Target, a DUF4369 domain-containing protein from Christiangramia: MKKILFFLGFVLSFNFNYAQDKLILKNGEVVTGRVTAINKSVVRIDSDDAGRVKRYTDKDIEKAIIIIDGKETEFYYKSVPFLGEVLLGEVISGKLSLYLTEYYQSGGDNIRGNYIAGGQRSMYYLKKEGEDRFFDLNYQGVLFNKFQNRVSKYLQDCSGLSKSIKAGELTLNDIHEIVKTYNECGES

Starting antibody Fv: VH: QVQLQESGPGLVKPSETLSLTCTVSGGSISGYFWSWVRQPPGKGLEWIGYIYDSESTYYNPSLKSRLTISVDMSKSQFSLTLSSATAADTAVYYCARLDQFWGSDTITYWGQGTLVTVSS VL: DIVMTQSPLSLPVTPGEPASISCRSSQSLLNPLGNSNLAWYLQKPGQSPQLLIYLASNRASGVPDRFSGSGSGTDFTLKISRVEAEDVGVYYCMQIATPRSTFGQGTRLEIK

H: and L: mark heavy- and light-chain residues, numbered sequentially along each chain; target residues have no prefix. The site includes two hydrophobic patches, Phe82/Leu83 and Val142/Leu143/Phe144, along with the charged Arg133 and Lys153. All structures and binding effects here come from computational prediction rather than measurement. Each round mutates the reference, meaning the best design so far.

## Round 1

Problem: H:Thr108 and L:Ser61 both touch Phe82, the serine also through a backbone hydrogen bond. Would H:Thr108Glu with L:Ser61Tyr make a stronger or weaker candidate?

Solution: Far weaker, the prediction suggests. L:Tyr61 keeps the bond and adds Leu83 and Gly84, but H:Glu108 hardly reaches Phe82. A charge beside this hydrophobic patch may be costly, though either mutation could be responsible.

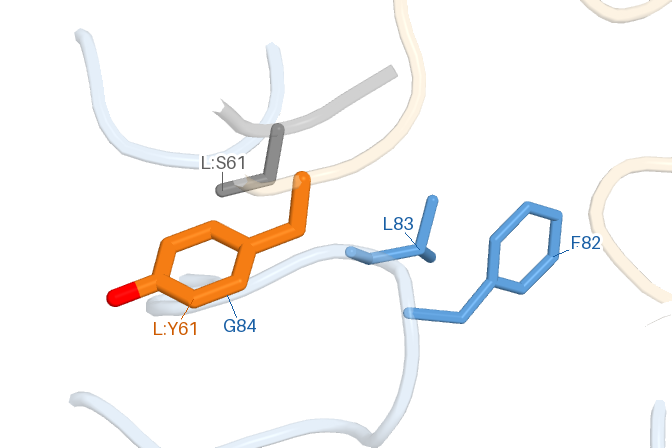
L:Ser61Tyr beside Phe82, Leu83 and Gly84, with the old side chain gray, the new one orange and target residues blue. Each close-up shows one of several predicted models, with close polar atoms joined by dashes; the description keeps to bonds found in a majority of the models.

## Round 2

Problem: H:Phe33 rests on Leu143 and Phe144, and H:Trp102 on Lys40, Leu83, Tyr103 and Met123. Do H:Phe33Tyr and H:Trp102Phe make the binder stick better?

Solution: Yes, predicted binding improves, and this becomes the reference. H:Tyr33 keeps Leu143 and hydrogen-bonds to the Phe144 backbone. H:Phe102 gives up Leu83 but gains a backbone bond to Asp136. The added hydroxyl, a better-seated smaller ring, or both may help.

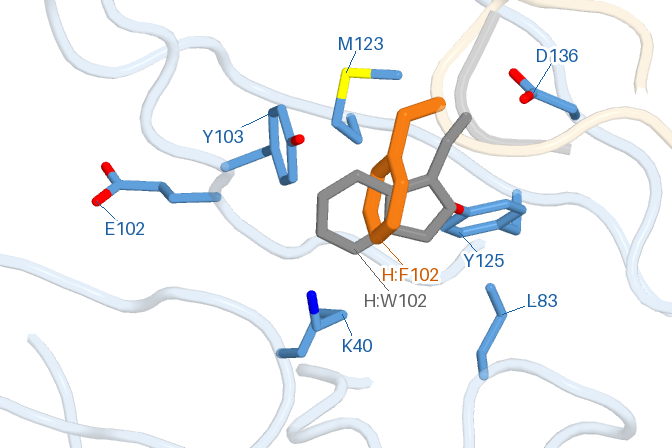
H:Trp102Phe among Lys40, Leu83, Tyr103, Met123 and Asp136.

## Round 3

Problem: The H:Gly103 backbone bonds to Asp136, Gln140 and Gly141, while H:Tyr109 lies against Phe82. Could H:Gly103Ala with H:Tyr109Val give a tighter hold?

Solution: No, the modelled hold is far looser. H:Ala103 keeps only the Gln140 bond, H:Val109 scarcely meets Phe82, and the antibody shifts, rearranging its contacts with Arg133. The methyl may disturb the loop, or valine may be too short to replace the ring.

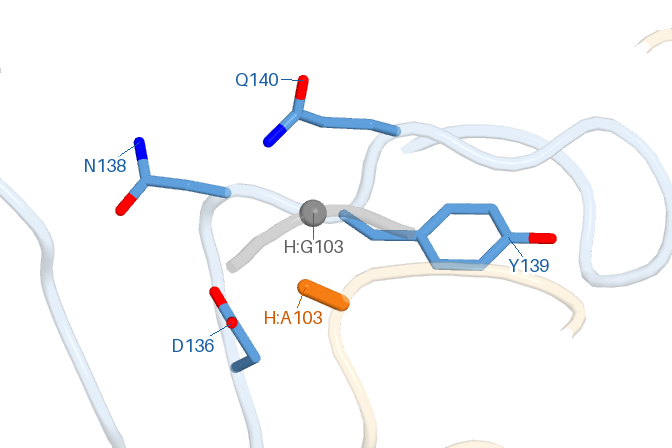
H:Gly103Ala near Asp136, Asn138, Tyr139 and Gln140.

## Round 4

Problem: H:Tyr50 sits against Leu143, and L:Gly34 grazes Gln105, Gly107 and Ile116. What is the expected effect of H:Tyr50Asp with L:Gly34Val?

Solution: Binding is expected to diminish sharply. H:Asp50 nearly loses Leu143, and L:Val34 only brushes Tyr103 and Gln105. Trading a ring for a charge beside leucine is a plausible cause, although valine could also strain its loop.

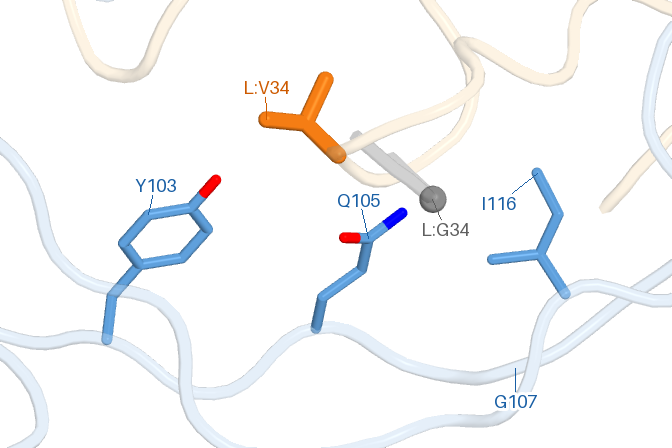
L:Gly34Val near Tyr103, Gln105, Gly107 and Ile116.

## Round 5

Problem: H:Tyr58 contacts Leu143 and Phe144, bonding to the latter's backbone; L:Pro32 skims Ile116 and Gln140. Sort H:Tyr58Asn with L:Pro32Ser: stronger binder, weaker binder or no change?

Solution: A weaker binder, by prediction. L:Ser32 hydrogen-bonds to Gln140, but H:Asn58 loses Phe144 and barely reaches Leu143. The new bond probably fails to repay the lost contacts.

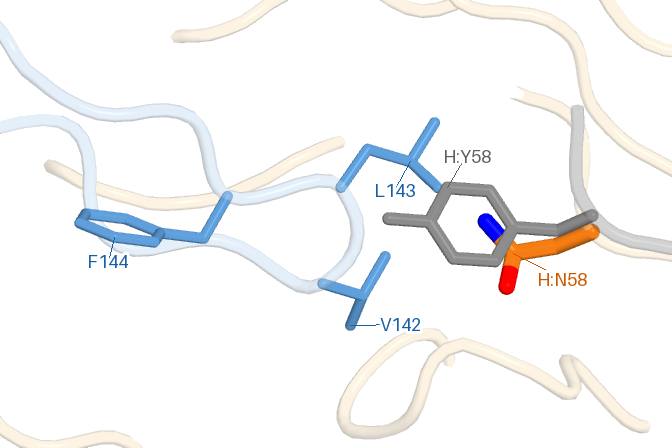
H:Tyr58Asn beside Val142, Leu143 and Phe144.

## Round 6

Problem: H:Phe102 touches Lys40, Tyr103 and Met123, and its backbone bonds to Asp136. Is H:Phe102Ile predicted to improve on the reference?

Solution: No, it is a predicted step backward. Isoleucine retains Tyr103 and Met123 but loses Lys40 and the Asp136 bond. Hydrophobicity alone seems insufficient: a flat ring probably fits here better than a branched chain.

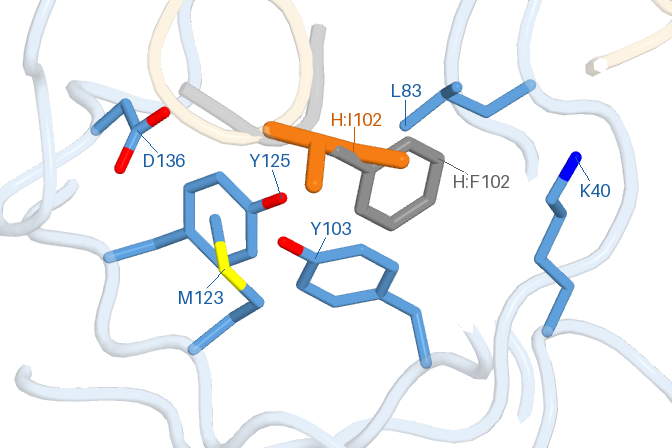
H:Phe102Ile among Lys40, Tyr103, Met123 and Asp136.

## Round 7

Problem: L:Leu33 leans on Gln140. Would L:Leu33Asn make a stronger or weaker candidate?

Solution: Neither; the two are computed to be about equivalent. The Gln140 contact gives way to a bond from the L:Asn33 backbone to Gln105, apparently an even trade.

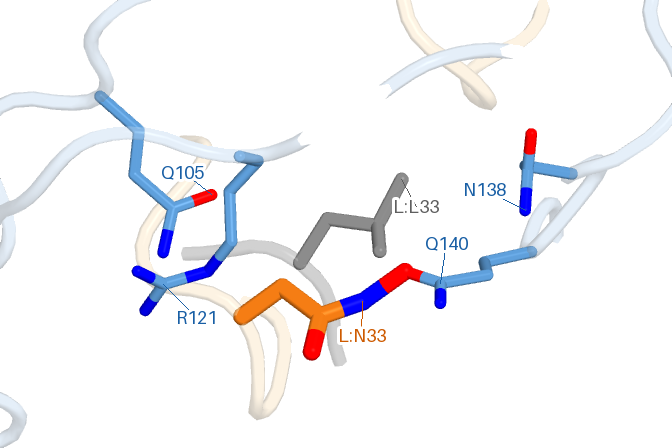
L:Leu33Asn near Gln105, Arg121, Asn138 and Gln140.

## Round 8

Problem: H:Gly103 bonds to Asp136, Gln140 and Gly141, and H:Tyr109 meets Phe82. Do H:Gly103Ser and H:Tyr109Trp make the binder stick better?

Solution: No, predicted binding stays roughly where it was. H:Ser103 preserves those bonds, adds one to Asn138 and touches Tyr139; H:Trp109 covers Pro81 and Phe82. Losses elsewhere, including the H:Gln100 bond to Arg150, may offset these gains. Since serine fits, lack of room at H:103 is unlikely to explain round 3 alone.

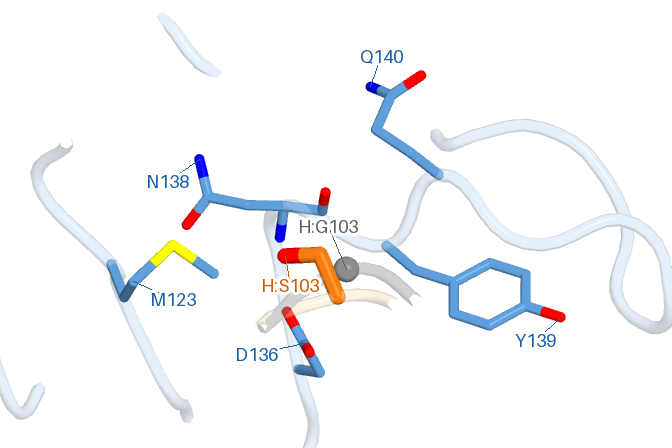
H:Gly103Ser beside Asp136, Asn138, Tyr139 and Gln140.

## Round 9

Problem: H:Tyr32 lies against Arg133. Could H:Tyr32Asn tighten the hold?

Solution: No, the modelled hold stays similar. H:Asn32 still touches Arg133 and adds a hydrogen bond to it, which may compensate for losing the ring.

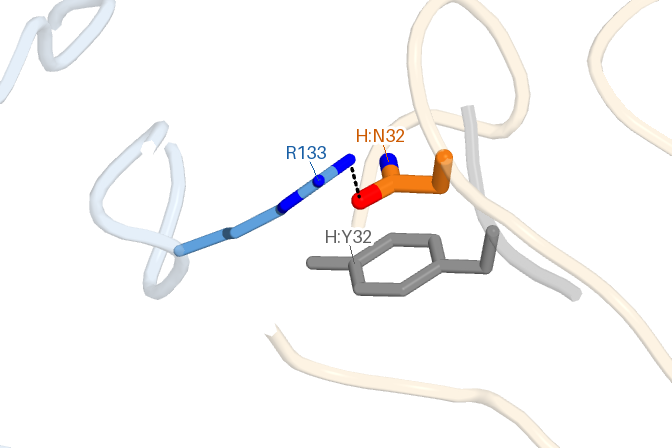
H:Tyr32Asn next to Arg133.

## Round 10

Problem: The H:Gly31 backbone bonds to Arg133, and H:Phe101 contacts Phe82 and Leu83. What is the expected effect of H:Gly31Asn with H:Phe101Trp?

Solution: The pair is expected to enhance binding and joins the reference. H:Asn31 keeps the bond and also rests against Arg133. H:Trp101 retains both contacts and extends to Val80, Tyr125 and Phe134. The larger ring plausibly fills a hydrophobic pocket, though its contribution cannot be separated from the asparagine's.

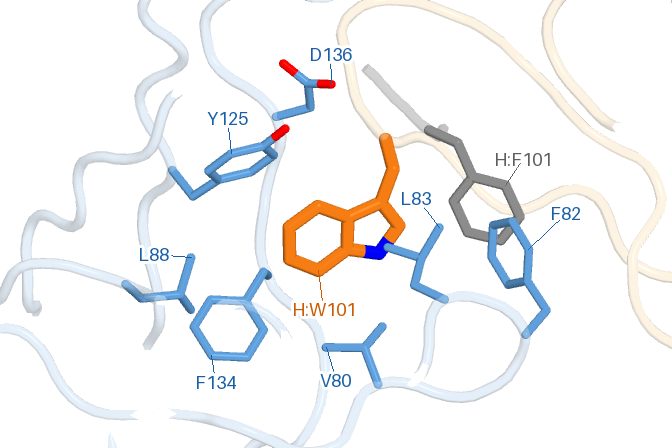
H:Phe101Trp among Val80, Phe82, Leu83, Tyr125 and Phe134.

## Round 11

Problem: H:Tyr52 now only grazes Lys153, while L:Ser28 touches Ile111. Where does H:Tyr52Phe with L:Ser28Gly belong: stronger, weaker or no change?

Solution: Essentially no change is predicted. H:Phe52 brushes Leu143, and L:Gly28 skims Asp109, Asn110 and Ile111. Neither lost hydroxyl seems to contribute much.

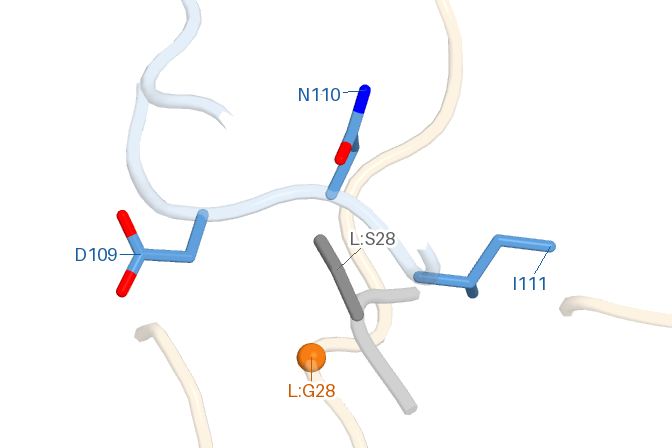
L:Ser28Gly near Asp109, Asn110 and Ile111.

## Round 12

Problem: In the current reference, H:Tyr58 contacts only Leu143, and L:Pro32 lightly touches Gln140. Is H:Tyr58Asn with L:Pro32Ser predicted to be an improvement here?

Solution: No, it is predicted to be roughly equal. H:Asn58 maintains the Leu143 contact, and L:Ser32 bonds to Gln140. Unlike in round 5, the tyrosine has no Phe144 contacts to lose, which may explain why the same pair fares differently.

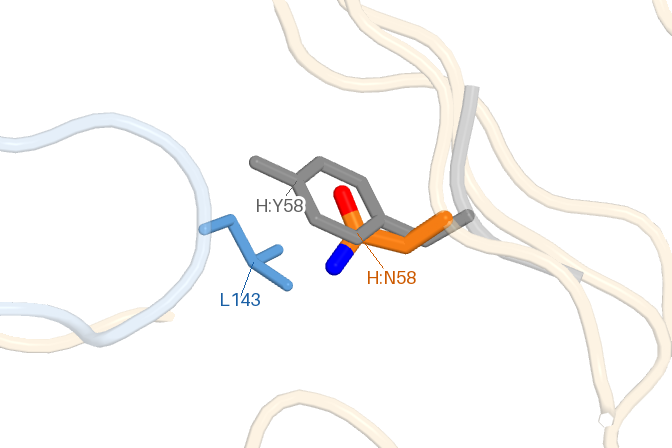
H:Tyr58Asn beside Leu143.

## Round 13

Problem: L:Ile96 makes glancing contact with Val142. Would L:Ile96Gln make a stronger or weaker candidate?

Solution: Much weaker, according to the prediction. L:Gln96 just brushes Val142 and Leu143, which explains little. However, H:Trp101 loses Val80 and Tyr125, and H:Gly103 its bond to Gly141, suggesting that the isoleucine helps position the heavy-chain CDR3 loop.

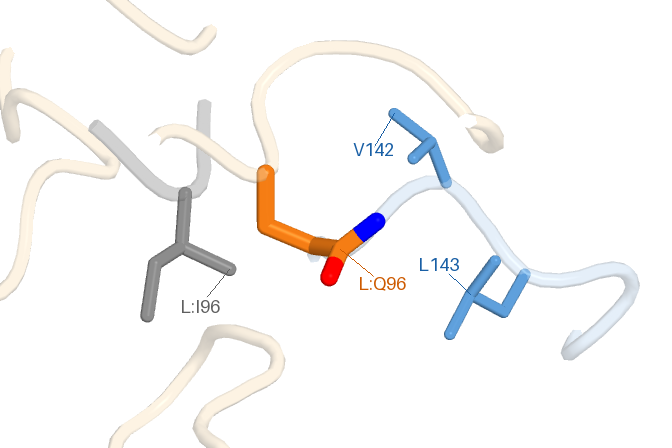
L:Ile96Gln near Val142 and Leu143.

## Round 14

Problem: H:Thr106 has no consistent contact with the target. Does H:Thr106Ile make the binder stick better?

Solution: Yes, computed binding improves, and the mutation enters the reference. H:Ile106 reaches Leu83, H:Phe102 exchanges a regained Leu83 contact for Val86, and L:Tyr54 bonds to the Leu83 backbone. Isoleucine keeps threonine's branching while adding nonpolar surface, which likely suits this patch.

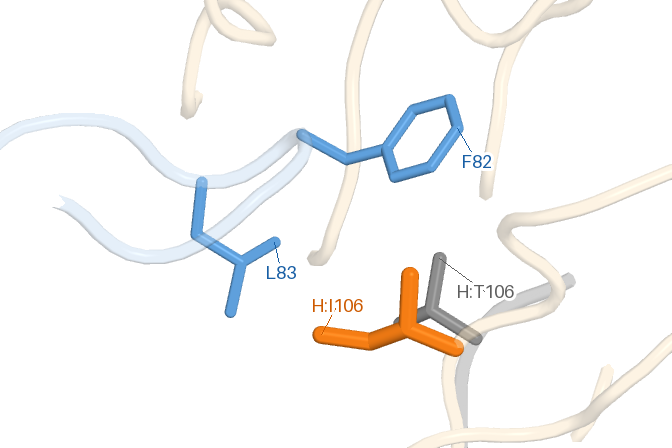
H:Thr106Ile near Phe82 and Leu83.

## Round 15

Problem: H:Trp101 contacts Val80, Leu83, Leu88, Tyr125 and Phe134; L:Ser61 touches Phe82 and shares a backbone bond with it. Could H:Trp101Val with L:Ser61Ile give a tighter hold?

Solution: No, the predicted hold is much looser. H:Val101 meets only Phe82, L:Ile61 trades Phe82 for Leu83, and H:Phe102 loses its backbone bonds to Tyr125 and Asp136. Vacating the pocket is a likely cause, but the lost Phe82 bond may matter too.

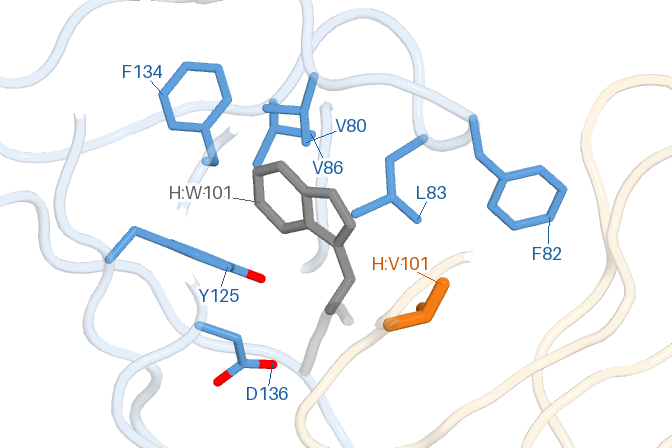
H:Trp101Val among Val80, Phe82, Leu83, Tyr125 and Phe134.

## The final design

The best design comes from round 14 and is predicted to bind far better than the start. It carries H:Gly31Asn, H:Phe33Tyr, H:Phe101Trp, H:Trp102Phe and H:Thr106Ile.

Final sequence: VH: QVQLQESGPGLVKPSETLSLTCTVSGGSISNYYWSWVRQPPGKGLEWIGYIYDSESTYYNPSLKSRLTISVDMSKSQFSLTLSSATAADTAVYYCARLDQWFGSDIITYWGQGTLVTVSS VL: DIVMTQSPLSLPVTPGEPASISCRSSQSLLNPLGNSNLAWYLQKPGQSPQLLIYLASNRASGVPDRFSGSGSGTDFTLKISRVEAEDVGVYYCMQIATPRSTFGQGTRLEIK

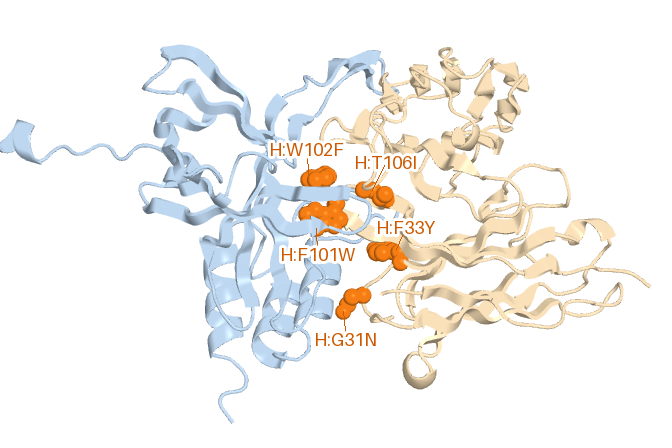
The final complex, with the target pale blue, the binder pale orange and side chains that differ from the start as orange spheres.

The predictions favor an interface centred on the heavy-chain CDR3: tryptophan at H:101 among Val80, Leu88, Tyr125 and Phe134, phenylalanine at H:102 against Lys40 and Tyr103, and isoleucine at H:106 on Leu83. They also favor a small H:103 that preserves the backbone bonds, with threonine at H:108 and an aromatic H:109 covering Phe82. Around this core, the best model sets tyrosines at H:33 and H:50 against Leu143, H:Asn31 against Arg133, and H:Asp53 and H:Glu55 in salt bridges with Lys153.

The substitutions tried at H:32, H:52, L:28 and L:33 appear tolerated, while those at H:58 and L:32 depend on the background. The predictions argue against isoleucine at H:102 and glutamine at L:96. Less certainly, because these mutations come in pairs, they disfavor acids beside either hydrophobic patch, valine in place of the rings at H:101 and H:109, and added bulk at L:34 or L:61.